Designing a nanobody against a Halorussus DUF7344 protein

The target is a DUF7344 domain-containing protein from Halorussus, or possibly one domain of it. The binder is a 121-residue nanobody.

Target sequence: MQNTTHSHTPTEQSLDTIFELVRNPRRRYAISVLSDRESPLSVSELAAAVARRTEDPDLDRPPATPDEVAGSLHHVHLPKMADANVVAYDAETGEVSLARADAVAPFVEAADDFQ

Starting design: QVQLQESGGGLVQAGGSLRLSCAASGRTNGIILMGWYRQAPGKERELVATIFHNGRATYADSVRGRFTIARDNAKNTVYLQMNSLNPEDTAVYYCNADQLNRHTNDLLKYWGQGTQVTVSS

Predicted structure:
């Protein structure tokens, strides 16, 4: 008999969900910043730190401004990450913290090895 | 730019074992994650096991304790040792790799063509 009694396999789905979230570079930058700092951060603090990561001259893309990053974090990325329980995001206060540090730590560590 | 080649599938009796291999070739720098998915007839593709280049592995609950994933970074090869196989493990097994592109910061996903595993009762 399989050891899982729930309607889905949370570990499998959690890893797939985290993997799909980290495909977007801004979400990866956001997770890295939240992993490195004491939480919570404001969306504006997070956006400024993410925007600085886009200033890398080796990237094939123009850098993003803090305002552009804040907009995409607020409207798109933070809601997606919160729905997956990767972050806790209070849209009214604008506070963000990392919720599943143990689930994202292996990816952050692996990505750091190649940066 | 990365090609994945699986091998080791086949027919096996319930309770038996198989070892799958998947070799990555091409421009393989930056492969941070390799793993195995499977797809049984009429079902969605599902995660079986993954392994980061540093050796940290994750398993689906349905295979934990029966399957072992291992990675040889020098050969860009991932292995799946499958023990105590049962008919529910019957599926096409797909290798995947995820590569960080340092120029775009995109995470690129590559798939093999798949290898059939059939477990008879």
């Amino acid at each position: 008999m399989q050891n899982t009694t729930h309607s889905h396999t949370p570990t499998e789905q959690s890893l797939d969900t985290i993997f799909e979230l980290v495909r977007n570079p801004r979400r990866r930058y956001a997770i890295s910043v939240l992993s490195d700092r004491e939480s919570p951060l404001s969306v504006s603090e997070l956006a400024a730190a993410v925007a600085r990561r886009t200033e890398d001259p080796d990237l094939d893309r123009p850098p993003a401004t803090p305002d552009e990053v804040a907009g995409s974090l607020h409207h798109v990325h933070l809601p997606k990450m919160a729905d997956a329980n990767v972050v806790a995001y209070d849209a009214e206060t604008g506070e963000v913290s990392l919720a599943r540090a143990d689930a994202v730590a292996p990816f952050v560590e692996a990505a750091d090895d190649f940066q | 730019q990365v090609q994945l080649q699986e091998s080791g599938g086949g027919l096996v009796q319930a309770g038996g074992s198989l070892r799958l291999s998947c070799a990555a070739s091409g421009r393989t720098n930056g492969i941070i994650l390799m793993g195995w998915y499977r797809q049984a007839p009429g079902k969605e593709r599902e995660l079986v096991a993954t392994i980061f280049h540093n050796g940290r592995a994750t398993y689906a609950d349905s295979v934990r304790g029966r399957f072992t994933i291992a990675r040889d970074n020098a050969k860009n090869t991932v292995y799946l040792q499958m023990n105590s196989l049962n008919p529910e493990d019957t599926a096409v097994y797909y290798c995947n790799a995820d590569q960080l592109n340092r120029h775009t910061n995109d995470l690129l996903k590559y798939w093999g063509q798949g290898t059939q595993v059939t477990v008879s009762s």

The starting design sits on a mostly helical surface. Its CDR1 touches target Phe19 and Phe114, CDR2 lies along target Pro106, Phe107, Ala110, Asp113 and Phe114, and CDR3 reaches target Val22, Arg23, Pro25 and Arg28. Framework residues meet target Glu12, Leu15 and Asp16. Numbering is sequential along each chain, and substitutions are always in the binder. All structures and effects on binding are computed, not measured, and reflect how a structure prediction model rates the interface.

1. Problem: What does His53→Ser + Leu100→Tyr do to the starting design? His53 lies against target Ala110 and Phe114 and hydrogen-bonds to Asp113, while Leu100 only grazes target Arg28, Phe114 and Gln115. Solution: Predicted affinity falls, and the starting design stays. The variant has no reliable pose, but serine is probably too short to replace the histidine ring.

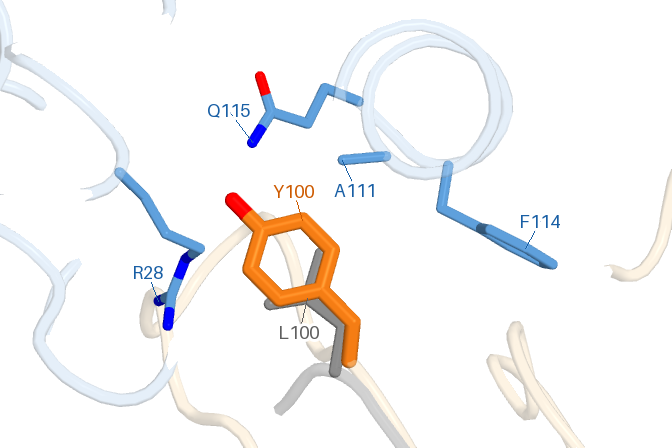
Leu100→Tyr, overlaid on the earlier pose near target Arg28, Ala111, Phe114 and Gln115, with the old side chain gray, the new one orange and the target blue. In every panel, a dashed line is a polar contact in that particular model; the text counts only contacts that most of the models share.

2. Problem: What about Asp98→Ile + Leu100→Tyr? Asp98 barely reaches target Arg23, and Leu100 makes the same faint contacts as before. Solution: Predicted affinity rises greatly, and this becomes the best design so far. Ile98 packs against target Phe19 and Phe107, and Tyr100 against Ala111, Phe114 and Gln115. The pose shifts, adding salt bridges from binder Asp106 to target Arg23 and binder Lys109 to target Asp16. A hydrocarbon likely suits the two phenylalanines better than a carboxylate, though neither substitution is tested alone.

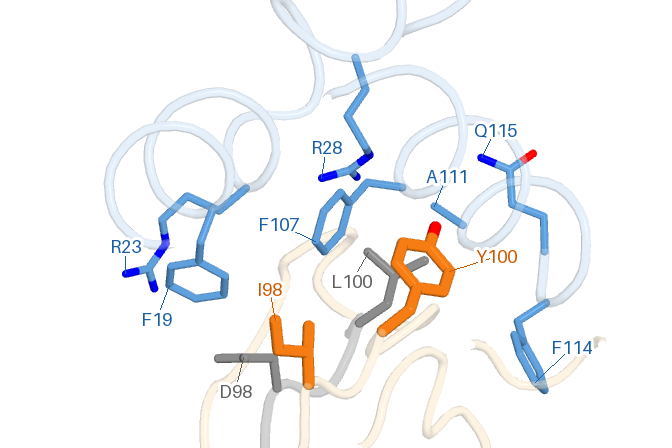
Asp98→Ile and Leu100→Tyr near target Phe19, Phe107, Ala111 and Phe114.

3. Problem: How does Thr50→Phe + Ile98→Leu + Leu108→Met fare? Ile98 contacts target Phe19 and Phe107; Thr50 and Leu108 brush target Leu15 and Phe19, respectively. Solution: The variant is inferior by the score and is dropped. Phe50 gains packing with target Leu15 and Phe107, Leu98 keeps both partners, and Met108 has no stable contact. The salt bridge to target Arg23 goes, but the contacts offer no clear explanation.

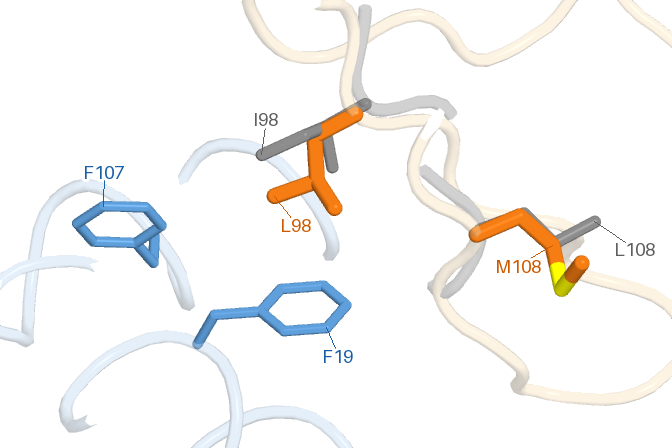
Ile98→Leu and Leu108→Met with target Phe19 and Phe107.

4. Problem: What follows from Thr50→Gly + Leu108→Lys + Lys109→Tyr? The first two residues hardly touch the target, whereas Lys109 pairs with target Asp16 and rests on Phe19. Solution: The combination is predicted to be strongly deleterious. Gly50 and Lys108 offer little, and Tyr109 only skims target Phe19 and Arg23. The pose moves, and binder His53 loses target Ala110 and its bond to Asp113. Losing both roles of Lys109 may contribute.

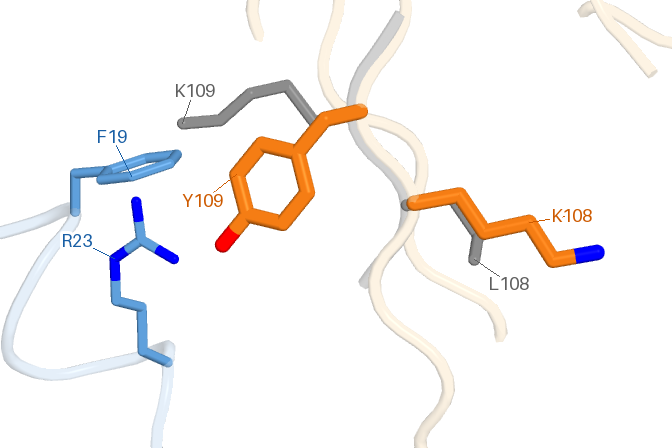
Lys109→Tyr and Leu108→Lys near target Phe19 and Arg23, with the old binder overlaid on the new pose.

5. Problem: What is the effect of Asn105→Gly + Lys109→Gln? Asn105 touches target Pro25 and hydrogen-bonds to Arg28 and Tyr29, and Lys109 contacts target Asp16 and Phe19. Solution: The pair is predicted to be about neutral and is not kept. In a shifted pose, Gly105 retains the backbone bond to target Arg28, and Gln109 stays on Phe19. The asparagine side chain and the salt bridge seem dispensable, although new contacts, including binder His103 with target Asp60, may compensate.

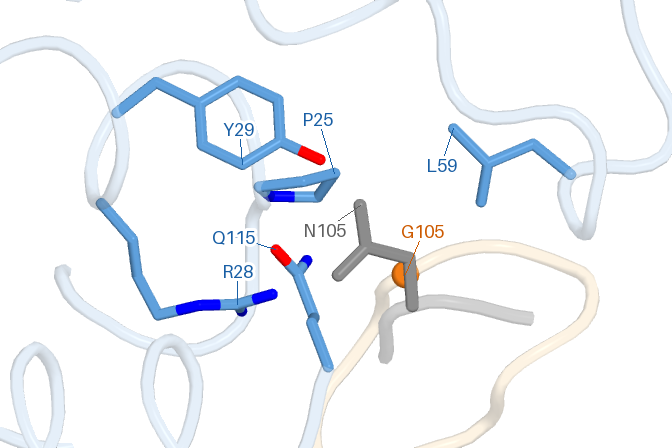
Asn105→Gly near target Pro25, Arg28 and Tyr29.

6. Problem: How does the interface respond to Leu33→Val + Arg56→Lys? Leu33 sits against target Phe107, and Arg56 against target Pro106. Solution: Predicted affinity falls. Val33 still reaches target Phe107, but Lys56 barely meets Asp102 and Pro106, and binder His53 loses packing with target Asp113. Arginine's flat guanidinium group may cover the proline better than lysine can.

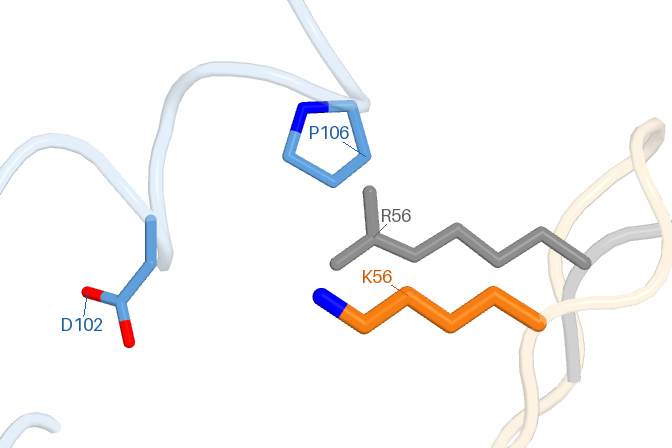
Arg56→Lys beside target Asp102 and Pro106.

7. Problem: What does Phe52→Trp + His53→Ser do? Phe52 contacts target Pro106 and Phe107, and His53 spans target Ala110, Asp113 and Phe114. Solution: By the score, this variant is far inferior. Trp52 keeps both partners, but Ser53 holds none, and binder Leu33 leaves target Phe107. The lost histidine contacts are a likely cause, perhaps along with tryptophan's bulk.

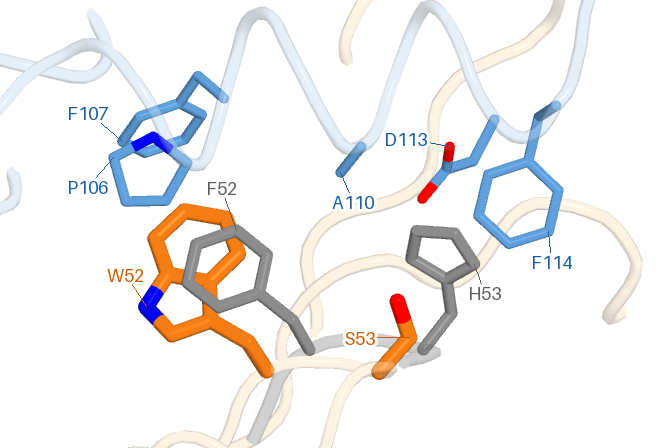
Phe52→Trp and His53→Ser along target Pro106, Phe107, Ala110, Asp113 and Phe114.

8. Problem: What happens with Ile32→Thr + Asn105→Pro? Ile32 lies on target Ala110 and Phe114, and Asn105 contacts target Pro25, Arg28 and Tyr29. Solution: Predicted affinity drops sharply, with no dependable pose. Threonine puts a hydroxyl on a nonpolar patch, and proline restricts a backbone that bonded to target Arg28. Either could be responsible.

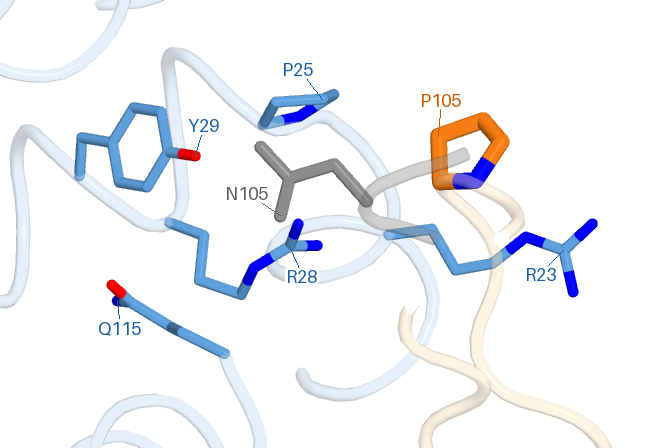
Asn105→Pro near target Pro25, Arg28 and Tyr29.

9. Problem: How does Tyr100→Asn + Leu107→Ile compare? Tyr100 covers target Ala111, Phe114 and Gln115, and binder Leu107 fits against target Phe19, Val22 and Arg23. Solution: These substitutions are predicted to be highly deleterious, and the pose is uncertain. Asparagine may be too polar for its site, and isoleucine's earlier branch may fit poorly where leucine sat.

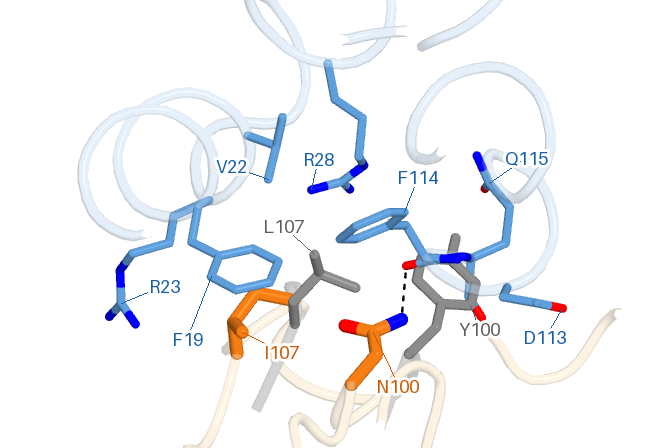
Leu107→Ile and Tyr100→Asn near target Phe19, Val22, Arg23, Phe114 and Gln115.

10. Problem: What comes of Ile98→Ala + Asn105→Arg? Ile98 packs with target Phe19 and Phe107, and Asn105 with target Pro25, bonding also to Arg28 and Tyr29. Solution: There is a large fall in predicted affinity, and the binder cannot be placed with confidence. Alanine probably leaves a gap at the phenylalanines, while the new arginine may repel target Arg28.

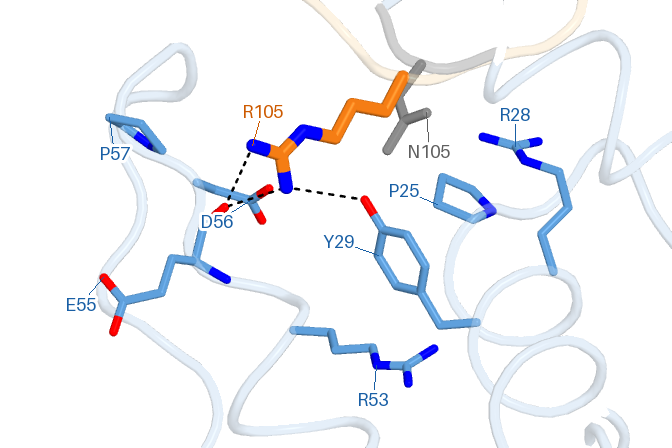
Asn105→Arg with target Pro25, Arg28, Tyr29 and Glu55.

11. Problem: What about His53→Val + Leu107→Tyr + Leu108→Met? His53 contacts target Ala110, Asp113 and Phe114, Leu107 contacts target Phe19, Val22 and Arg23, and Leu108 grazes Phe19. Solution: The variant is inferior by the score. Tyr107 keeps leucine's partners, adds target Arg28 and Phe107, and hydrogen-bonds to the latter's backbone. However, Val53 and Met108 make no lasting contact, and binder Asn105 loses target Pro25 and Tyr29. The losses apparently outweigh the gains.

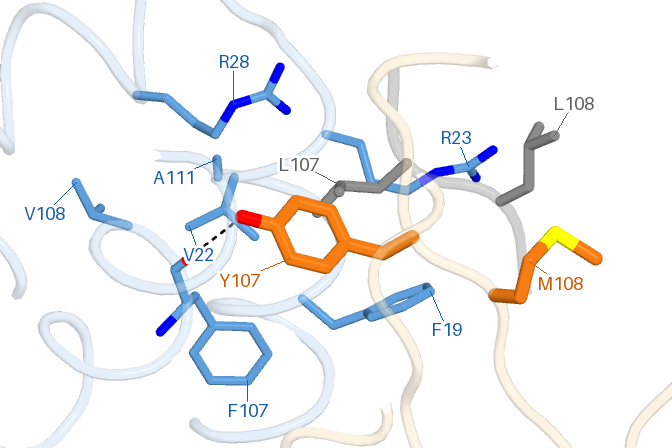
Leu107→Tyr and Leu108→Met near target Phe19, Val22, Arg23, Arg28 and Phe107.

12. Problem: What does Phe52→Tyr + Leu107→Gly change? Phe52 rests on target Pro106 and Phe107, and Leu107 on target Phe19, Val22 and Arg23. Solution: Predicted affinity falls steeply, and no trustworthy pose emerges. Glycine removes a whole hydrophobic side chain, which is likely costly; the added hydroxyl's effect cannot be separated from that.

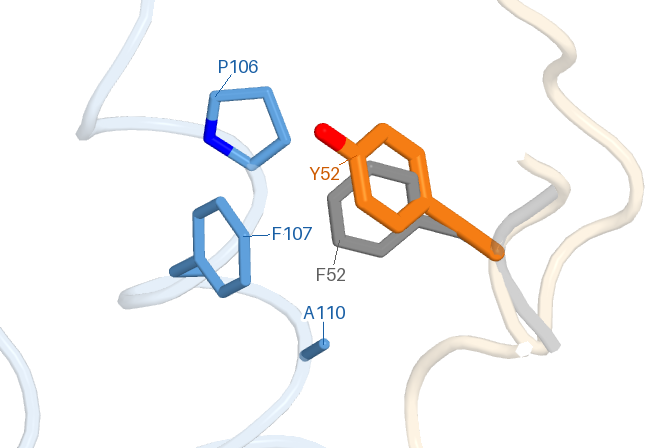
Phe52→Tyr overlaid on the earlier pose, beside target Pro106, Phe107 and Ala110.

13. Problem: With the same two residues and contacts in play, how does Phe52→Trp + Leu107→Ile fare? Solution: It is far inferior by the score. Both new residues keep the old partners, with Trp52 adding target Phe19 and Ile107 adding target Phe107. Yet the pose shifts: binder Leu33 and Ile98 lose target Phe107, and binder Tyr100 loses Phe114. The new shapes seem to displace their neighbors.

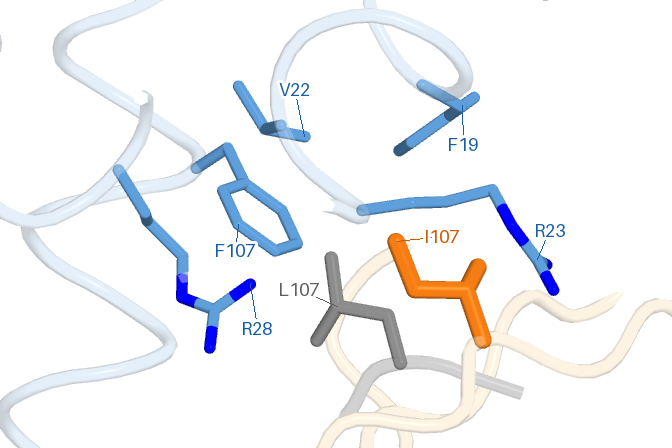
Leu107→Ile among target Phe19, Val22, Arg23, Arg28 and Phe107.

14. Problem: What is the result of Thr50→Lys + His53→Glu? Thr50 just reaches target Leu15, and His53 bonds to target Asp113 between Ala110 and Phe114. Solution: The pair is predicted to be severely deleterious and yields no reliable pose. Glutamate would plausibly repel target Asp113, and lysine would bring a charge near the nonpolar Leu15.

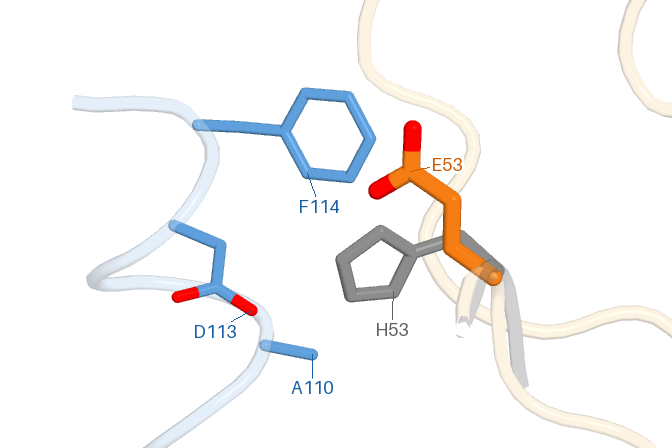
His53→Glu overlaid on the earlier pose, beside target Ala110, Asp113 and Phe114.

15. Problem: What does Asp106→Asn + Leu107→Phe do? Asp106 forms a salt bridge with target Arg23, and Leu107 touches that arginine, Phe19 and Val22. Solution: Predicted affinity falls a long way. Asn106 hydrogen-bonds to target Arg23, but the new phenylalanine touches only Phe19 and Val22. The pose moves, pulling binder Ile98 off target Phe107. The rigid ring may fit poorly, though the lost charge could also matter.

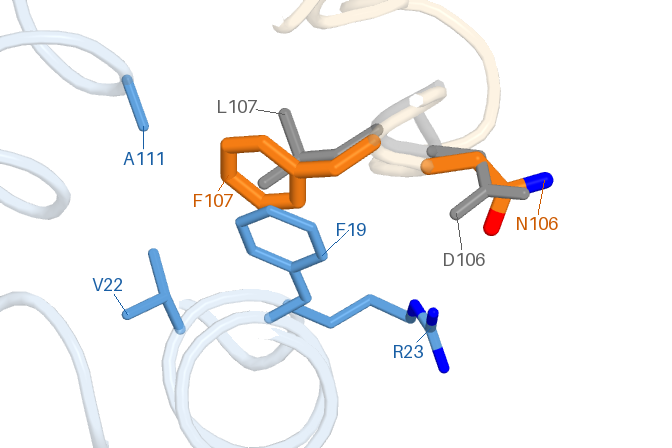
Leu107→Phe and Asp106→Asn near target Phe19, Val22 and Arg23, with the old binder overlaid on the new pose.

16. Problem: How does Gly30→Asn + His103→Gly + Asp106→Glu fare? Gly30 brushes target Phe114, His103 has no stable partner, and Asp106 pairs with target Arg23. Solution: Predicted affinity rises, and all three are carried forward. Asn30 packs against target Phe114, Gly103 remains out of contact, and Glu106 only grazes target Arg23, Pro25 and Arg28. Binder Leu107 loses target Phe19 but gains a backbone-to-backbone bond with Arg23, while binder His53 lets go of target Asp113. The new packing and backbone bond may more than repay these losses and that of the salt bridge.

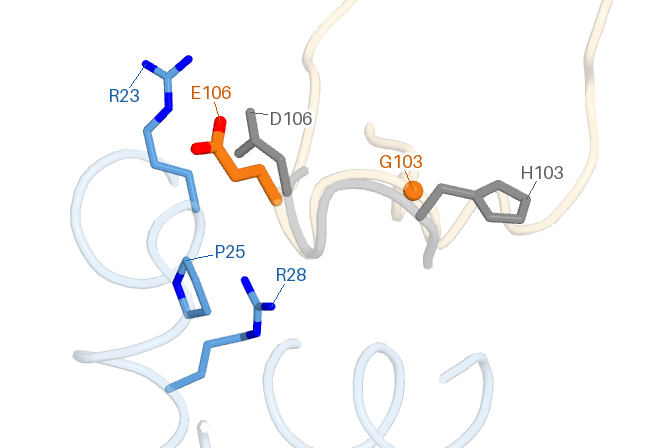
Asp106→Glu and His103→Gly with target Arg23, Pro25 and Arg28.

17. Problem: What follows from Tyr100→Leu + Asn105→Gly? Tyr100 lies on target Ala111, Phe114 and Gln115, and Asn105 contacts target Pro25, Arg28 and Tyr29. Solution: The variant is superior by the score and becomes the best design so far. Leu100 touches only target Ala111, and Gly105 keeps the backbone bond to Arg28. Binder Ile98 loses target Phe107, but Phe52 gains target Ala110, and His53 regains Asp113. Smaller CDR3 side chains may let CDR2 settle more closely.

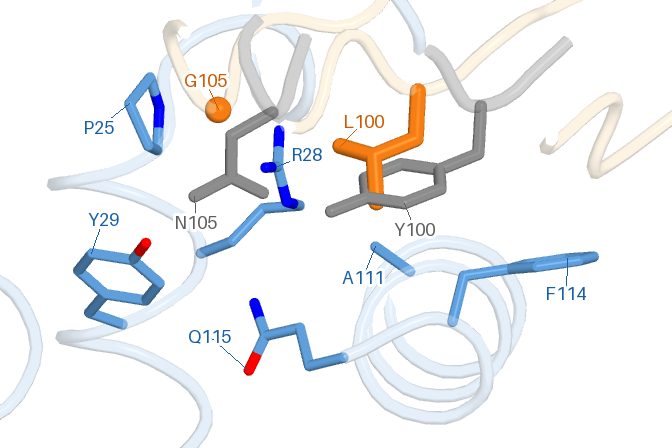
Asn105→Gly and Tyr100→Leu near target Pro25, Arg28, Tyr29, Ala111 and Phe114.

18. Problem: What is the effect of Phe52→His + Leu107→Glu? Phe52 covers target Pro106, Phe107 and Ala110. Leu107 contacts target Phe19, Val22, Arg23 and Arg28, with a backbone bond to Arg23. Solution: The change is predicted to be strongly deleterious, leaving the pose unresolved. Both sites probably need nonpolar packing, even with arginines nearby.

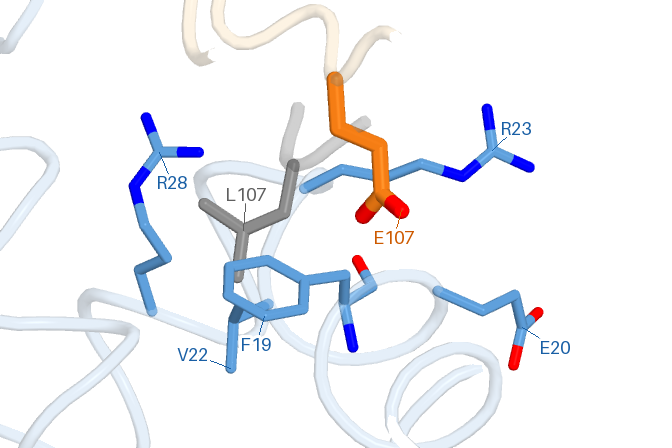
Leu107→Glu near target Phe19, Glu20, Val22, Arg23 and Arg28.

The best design overall is variant 17, which carries Gly30→Asn + Asp98→Ile + His103→Gly + Asn105→Gly + Asp106→Glu, with position 100 back at leucine. It is far superior to the start by the score, and its interface is predicted with confidence.

Final design: QVQLQESGGGLVQAGGSLRLSCAASGRTNNIILMGWYRQAPGKERELVATIFHNGRATYADSVRGRFTIARDNAKNTVYLQMNSLNPEDTAVYYCNAIQLNRGTGELLKYWGQGTQVTVSS

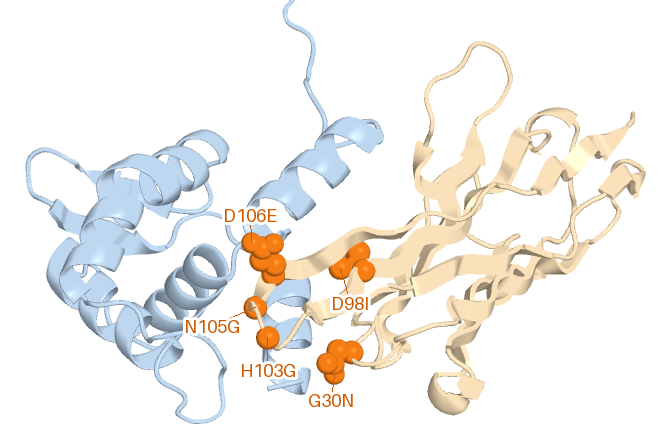
The final complex, with the target pale blue, the binder pale orange and side chains that differ from the start as orange spheres.

The predictions favor hydrophobic side chains of the right shape over target Phe19, Phe107 and their neighbors: binder Ile98 on Phe19, Leu33 on Phe107, Phe52 on Pro106, Phe107 and Ala110, and Leu107 on Phe19, Val22, Arg23 and Arg28. At the target's C-terminal end, they favor binder His53 bonding to Asp113, with Ile32 and Asn30 against Phe114 and a nonpolar residue at 100 against Ala111. Binder Arg56 on target Pro106, and Lys109 on target Phe19 and Asp16, complete the rim.

Glycine suffices at binder position 105, where the backbone bonds to target Arg28, and neither salt bridge appears essential. The predictions argue against replacing binder Phe52, His53 or Leu107, cutting Ile98 down to alanine, placing proline or arginine at 105, and putting charges against nonpolar patches or like charges. Because the substitutions were always tested in groups, each of these preferences remains an inference.